Our target is a heavy metal transport/detoxification protein from Actinomycetes, or possibly one domain of it: MTTGYAVTGMTCGHCATSVTNELNRVPGVETVSVDVEGGTVTIGSTTALDDEAVRAAVDEAGYQLTGKI

And here is the nanobody we start from: QVQLVESGGGLVQAGGSLRLSCAVSGRTDSVKTVGWFRQAPGKEREFVAGIQLGLGTTYVADSAKGRFTISRDNAKNSVYLQMDSLKPEDTALYYCAASNAYVARGGYRERNFDYWGQGTQVTVSS

Modelled complex:
């Protein structure tokens, strides 16, 4: 399944890798696609994600989750 | 789109080494992850090793851990699988696969890879 999140604060070329590193810690995450210019993160998973775990991972990477798409 | 061409397969004695190469062409900037899979006759295709091109993070399947190493050469748009201490059980058709997404450790499955090569045969004799 695929879940989209709106994320602010992604302004550099390393943002995709930073976010991906933190999302690797969230149970069930299989794939991460990051659109830095569009401010979105798309996550492929085996089961429904814990939205608060995703928020915490985005926060740890230094960015802010602002919504679910 | 993205094309993948494997090379480096062949016949080798048990205990020997081979290095497989995966040449990536086309929209190479869109490729975020490269993985190696293999399929022995009568078996399902299984994951061997993968690399996230952004960070260089690698993961090797348990069956190949300590024996196989995945690496990349950005200048040549190529990913390599170094296979050491080869066993007859390693005999298979080896595929290079690529994804437009970063593949997390638990996501190295066929369904998460968008592009596939034709495969290169590795045969390990006893």

Residues are numbered sequentially along each chain. Every structure and outcome here is computed, and none is measured.

The site on the target pairs a helical face, including T17, T20, N21 and N24, with a strand running from E30 to S33. The nanobody's CDR2 meets the helix through L55. Its CDR3 follows the strand, where Y102 and A104 make backbone hydrogen bonds with the target's V32 and E30. That same E30 forms salt bridges with the binder's R109 and R111 and a hydrogen bond with its N112.

## Variant 1: L55H

With L55H, the predicted interface is about equal to that of the working design, for now the starting sequence. In CDR2, leucine lies against the target's T17 and N21, while histidine keeps only T17. Elsewhere, the binder's Y102 reaches the target's A16, and its R105 gains a backbone hydrogen bond to the target's N24. These changes may offset one another, and we keep leucine.

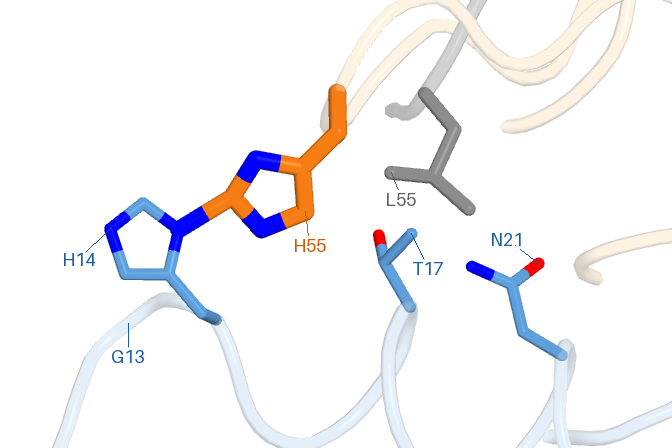
L55H near the target's G13, H14, T17 and N21, with the old side chain gray, the new one orange and target residues blue. Only one of the repeated predictions is pictured each time, with dashes for its possible hydrogen bonds; a bond that most other predictions lack is treated as absent in the text.

## Variant 2: N112T

For N112T, predicted binding is lower. This CDR3 asparagine hydrogen-bonds to the target's E30 and touches T31. With the shorter, branched threonine, the binder cannot be placed reliably, so lost reach is only a guess at the cause. Asparagine stays.

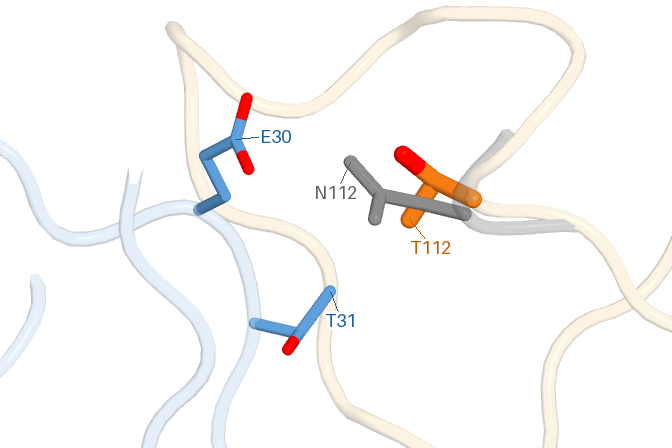
N112T beside the target's E30 and T31.

## Variant 3: L55P+A101V+Y108F

The computed change in binding for L55P+A101V+Y108F is an increase. Proline at 55 holds on to the target's T17 and trades N21 for T20. In CDR3, valine at 101 extends alanine's contact with the target's T31 to S33, while neither ring at 108 touches the target consistently.

The binder's Y102 also gains side-chain contact with the target's V32, although A104 and N112 each lose an interaction with E30. A snugger fit is plausible, but we cannot divide the credit here. All three swaps enter the working design.

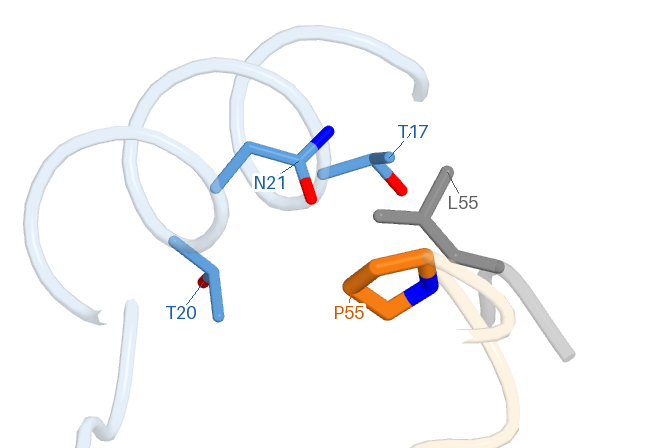
L55P with the target's T17, T20 and N21.

## Variant 4: A104N

With A104N, the modelled interface is far worse than the working design's. Asparagine keeps this CDR3 position's backbone bond to the target's E30. It adds hydrogen bonds to the backbone of N24 and V29, and nestles against N24 and E30. Those contacts look helpful and do not explain the drop. We stay with alanine.

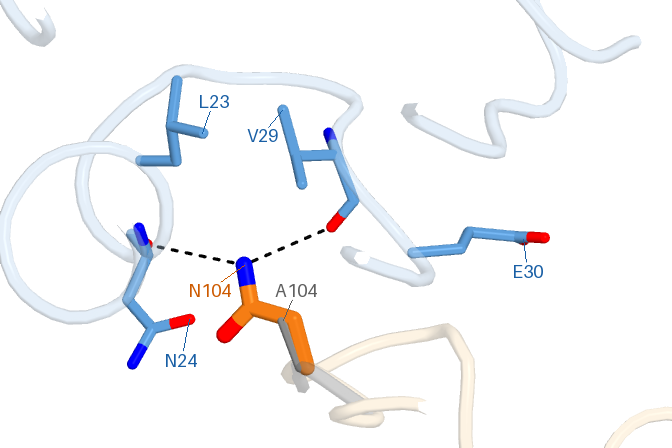
A104N among the target's L23, N24, V29 and E30.

## Variant 5: V101A

For V101A, predicted binding is much lower. Valine rests on the target's T31 and S33, whereas alanine only grazes that stretch, and the binder's Y102 loses its side-chain contact with the target's V32. This lone reversal suggests that valine's two extra methyl groups fill useful space and help seat its neighbour. Valine stays.

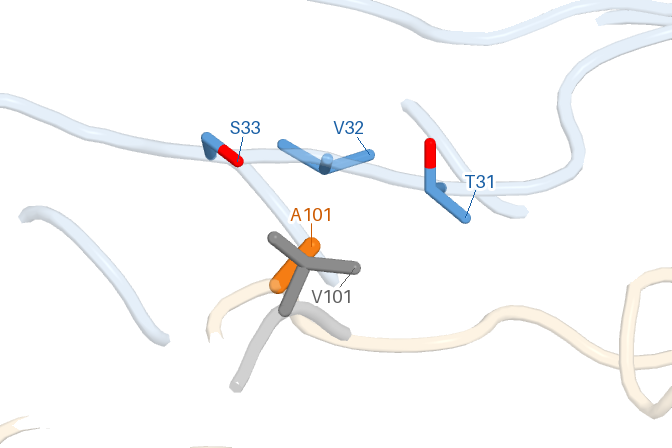
V101A over the target's T31, V32 and S33.

## Variant 6: Y102W

The expected change in binding for Y102W is a large decrease. Like tyrosine, tryptophan touches the target's T20 and V32 and keeps the backbone bond to V32.

But look at CDR2: Q52 loses a hydrogen bond to the target's N24, and P55 loses T20. Meanwhile, the binder's A104 and N112 recover their interactions with E30. The larger ring may be nudging CDR2 off the helix, and we keep tyrosine.

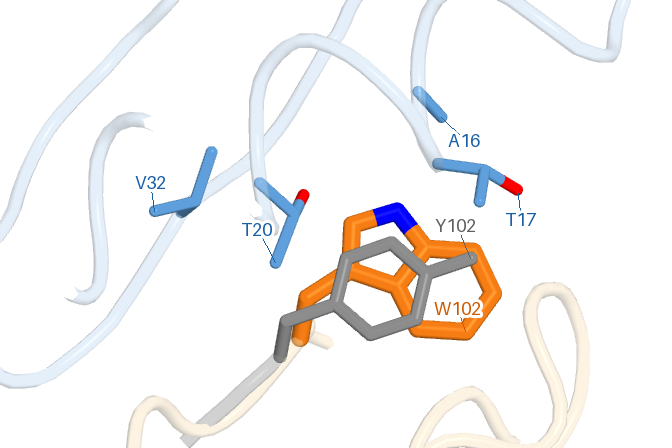
Y102W with the target's A16, T17, T20 and V32.

## Variant 7: R111E

With R111E, the predicted interface is better than the working design's. This CDR3 swap gives up a salt bridge to the target's E30, and the glutamate finds no lasting partner on the target, so the contacts do not account for the gain. Perhaps a negative charge suits a loop that already carries several arginines. We carry E111 forward.

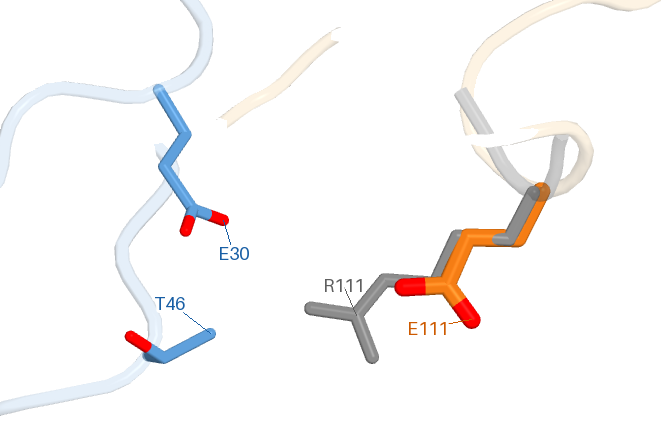
R111E near the target's E30 and T46.

## Variant 8: G107W

For G107W, computed binding is much lower. The CDR3 glycine just brushes the target's E30, and tryptophan leaves us with no dependable model of the complex. There may be no room for the ring, or the loop may need glycine's backbone freedom. Glycine remains.

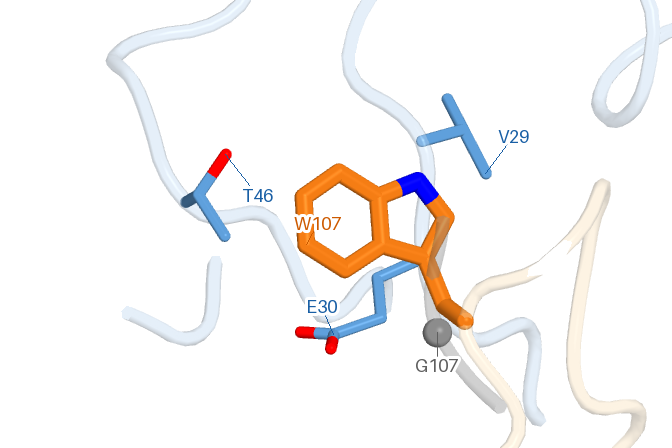
G107W near the target's V29, E30 and T46.

## Variant 9: Q52Y

The predicted change in binding for Q52Y is a decrease. In CDR2, glutamine hydrogen-bonds to the target's N24, while tyrosine leans on T20 instead. The binder's Y59 takes over bonding to N24, and its A104 gains contact with V29 and E30.

However, the binder's P55 loses T20, and its Y102 loses side-chain contact with V32. The new ring seems to disturb a fit that the slimmer amide allows, so glutamine stays.

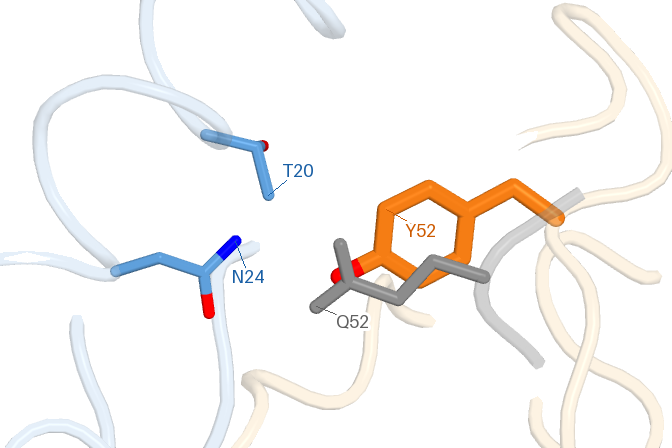
Q52Y beside the target's T20 and N24.

## Variant 10: Y102N

With Y102N, the modelled interface is far worse than the working design's. Tyrosine spans the target's helix and strand, touching T20 and V32, and with asparagine the binder's placement becomes uncertain. A small polar group probably cannot fill that space. Since tryptophan also does poorly, the position appears particular about size and shape, and we keep tyrosine.

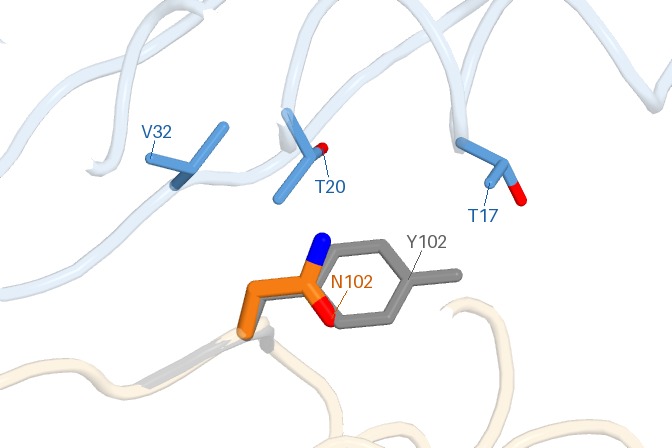
Y102N, laid onto the earlier design's pose, with the target's T17, T20 and V32.

## Variant 11: A104N

For A104N, now made alongside E111, predicted binding is higher. Again asparagine keeps the backbone bond to the target's E30, adds hydrogen bonds to the backbone of N24 and V29, and sits against N24 and E30. An amide is well suited to such exposed backbone groups.

Yet these same contacts accompany a large drop in variant 4, which differs only in having R111. The swap's value apparently depends on the rest of the loop, in a way the contacts do not reveal. N104 joins the working design.

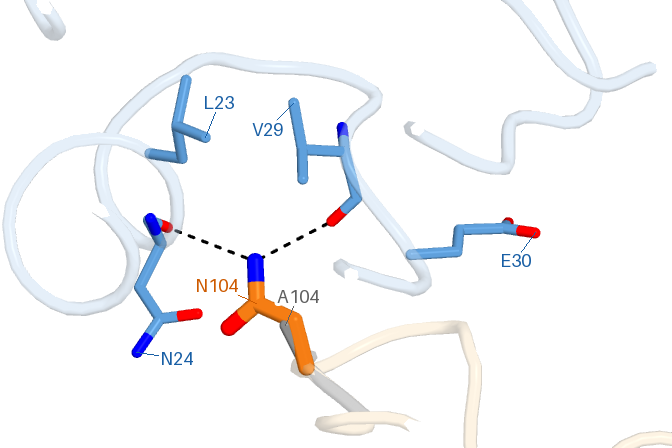
A104N with the target's L23, N24, V29 and E30.

## Variant 12: P55L+V101A+N104A

The computed change in binding for P55L+V101A+N104A is a large decrease. These swaps restore starting residues: position 55 loses the target's T20, 101 loses S33, and 104 loses its hydrogen bonds to N24 and V29.

The binder's Q52 also lets go of N24, and Y102's ring leaves V32, though N112 bonds to E30 again. Both helix and strand lose contacts, but no single swap can take the blame, and we adopt none.

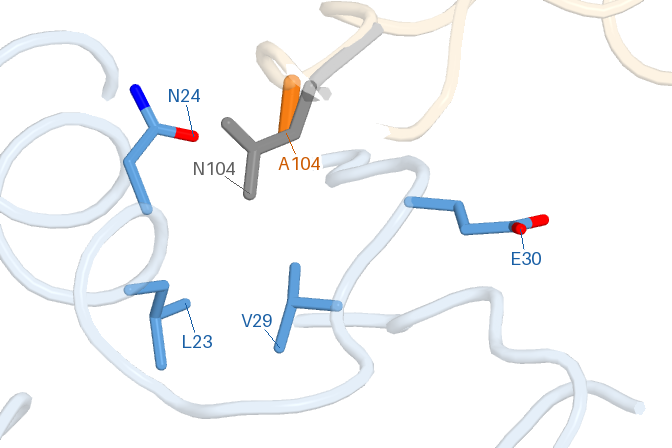
N104A among the target's L23, N24, V29 and E30.

## Variant 13: G54H

With G54H, the predicted interface is far worse than the working design's. This CDR2 glycine, just before P55, skims the target's T17. Histidine yields no trustworthy arrangement, possibly because its ring crowds the helix or strains the turn. Glycine stays.

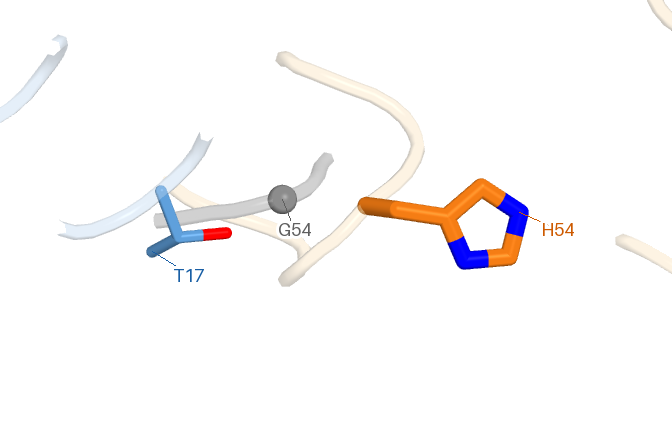
G54H next to the target's T17.

## Variant 14: V101F+R105L+R109M

For V101F+R105L+R109M, expected binding is much lower. In the working design's CDR3, V101 covers the target's T31 and S33, R105 lightly meets V29 and E30, and R109 forms a salt bridge with E30. The variant has no reliable placement. Extra bulk at 101 or the lost charges could be responsible, and we take none of the three.

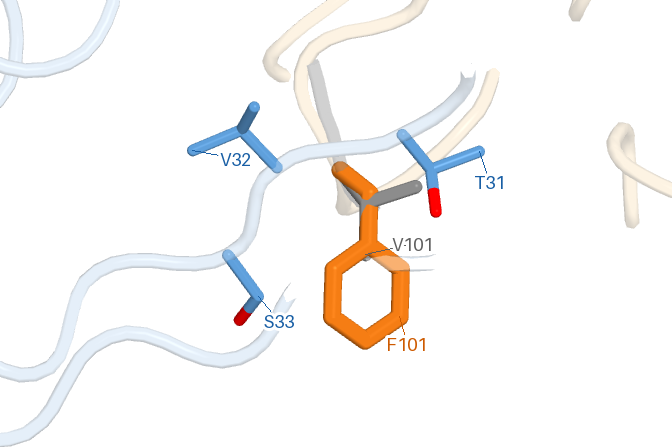
V101F, laid onto the earlier design's pose, with the target's T31, V32 and S33.

## Variant 15: G54K

The modelled change in binding for G54K is a large decrease. A flexible, positive side chain replaces glycine beside the target's T17, and again the complex is poorly defined. The trouble seems to extend beyond rigid rings, so we retain glycine.

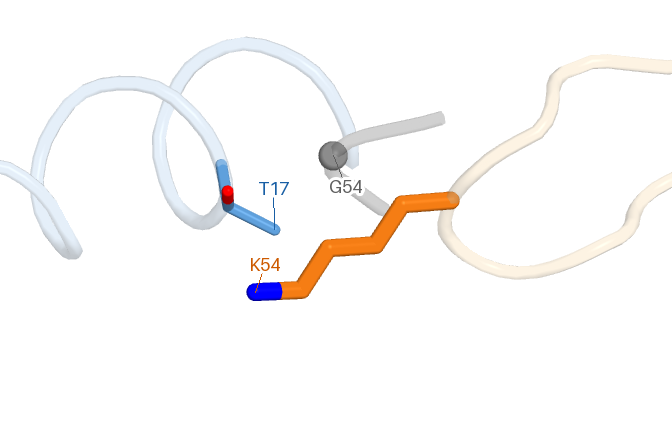
G54K next to the target's T17.

## Variant 16: G54D

With G54D, the predicted interface is far worse than the working design's. Even a short, negative side chain near the target's T17 leaves the binder's position unresolved. A ring and both charges have now fared alike, which points to limited space or a backbone shape that needs glycine. G54 stays.

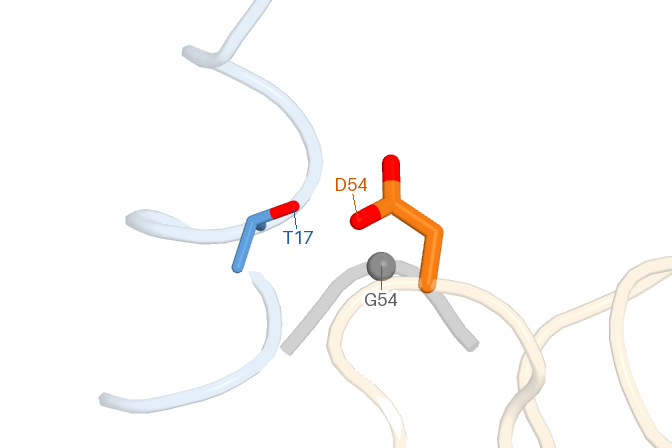
G54D next to the target's T17.

## Variant 17: K32H

For K32H, predicted binding is higher. At this CDR1 position of the binder, neither lysine nor histidine makes sustained contact with the target. Reduced positive charge or better support for nearby loops might help, but the contacts offer no explanation. We keep H32.

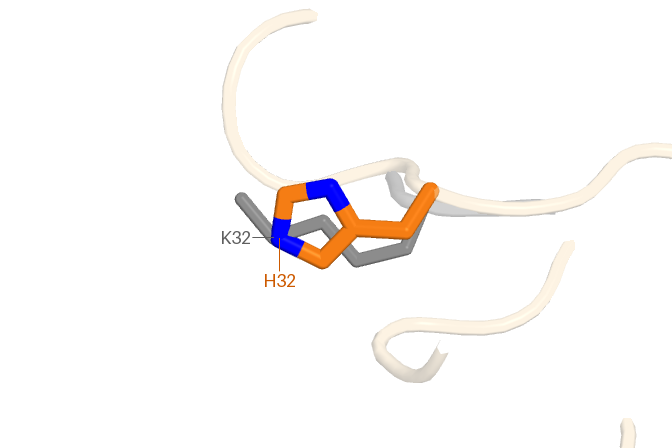
K32H, with no target residue close enough to be drawn.

## What this target wants

The best design overall carries K32H+L55P+A101V+A104N+Y108F+R111E. It is predicted to bind far better than the start, with a confidently modelled interface.

Here is its sequence: QVQLVESGGGLVQAGGSLRLSCAVSGRTDSVHTVGWFRQAPGKEREFVAGIQLGPGTTYVADSAKGRFTISRDNAKNSVYLQMDSLKPEDTALYYCAASNVYVNRGGFREENFDYWGQGTQVTVSS

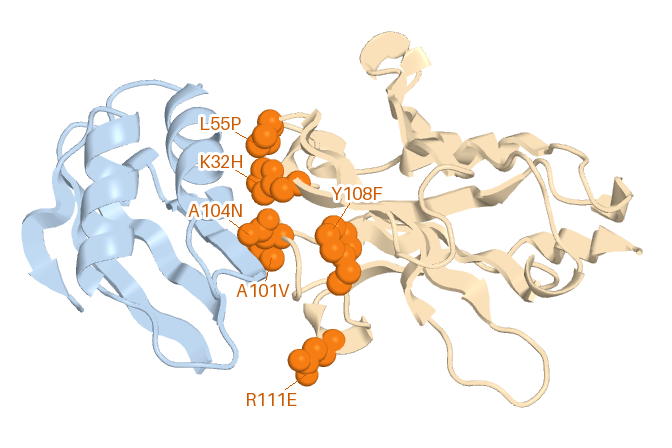
The whole final complex, with the target pale blue, the binder pale orange and side chains that differ from the start as orange spheres.

The predictions favor a binder that holds the helix and strand together. Along the strand, they favor a compact, branched valine at 101 over the target's T31 and S33, and tyrosine at 102 spanning T20 and V32, with backbone bonds from 102 and 104. Asparagine at 104 adds bonds to the target's backbone, but helps only in the design with E111. The binder's R109 keeps a salt bridge to E30, and its N112 rests on T31.

At the helix, the favored design has a slim amide at 52 bonding to the target's N24, and proline at 55 against T17 and T20, though proline's own contribution is never isolated. Glutamate at 111 and histidine at 32 are favored without steady target contact.

The predictions argue against replacing the glycines at 54 and 107, putting a ring at 52, shrinking 101, shortening 112, or making 102 larger or smaller. They also caution against judging a swap by its added contacts alone, since the same contacts can accompany opposite outcomes.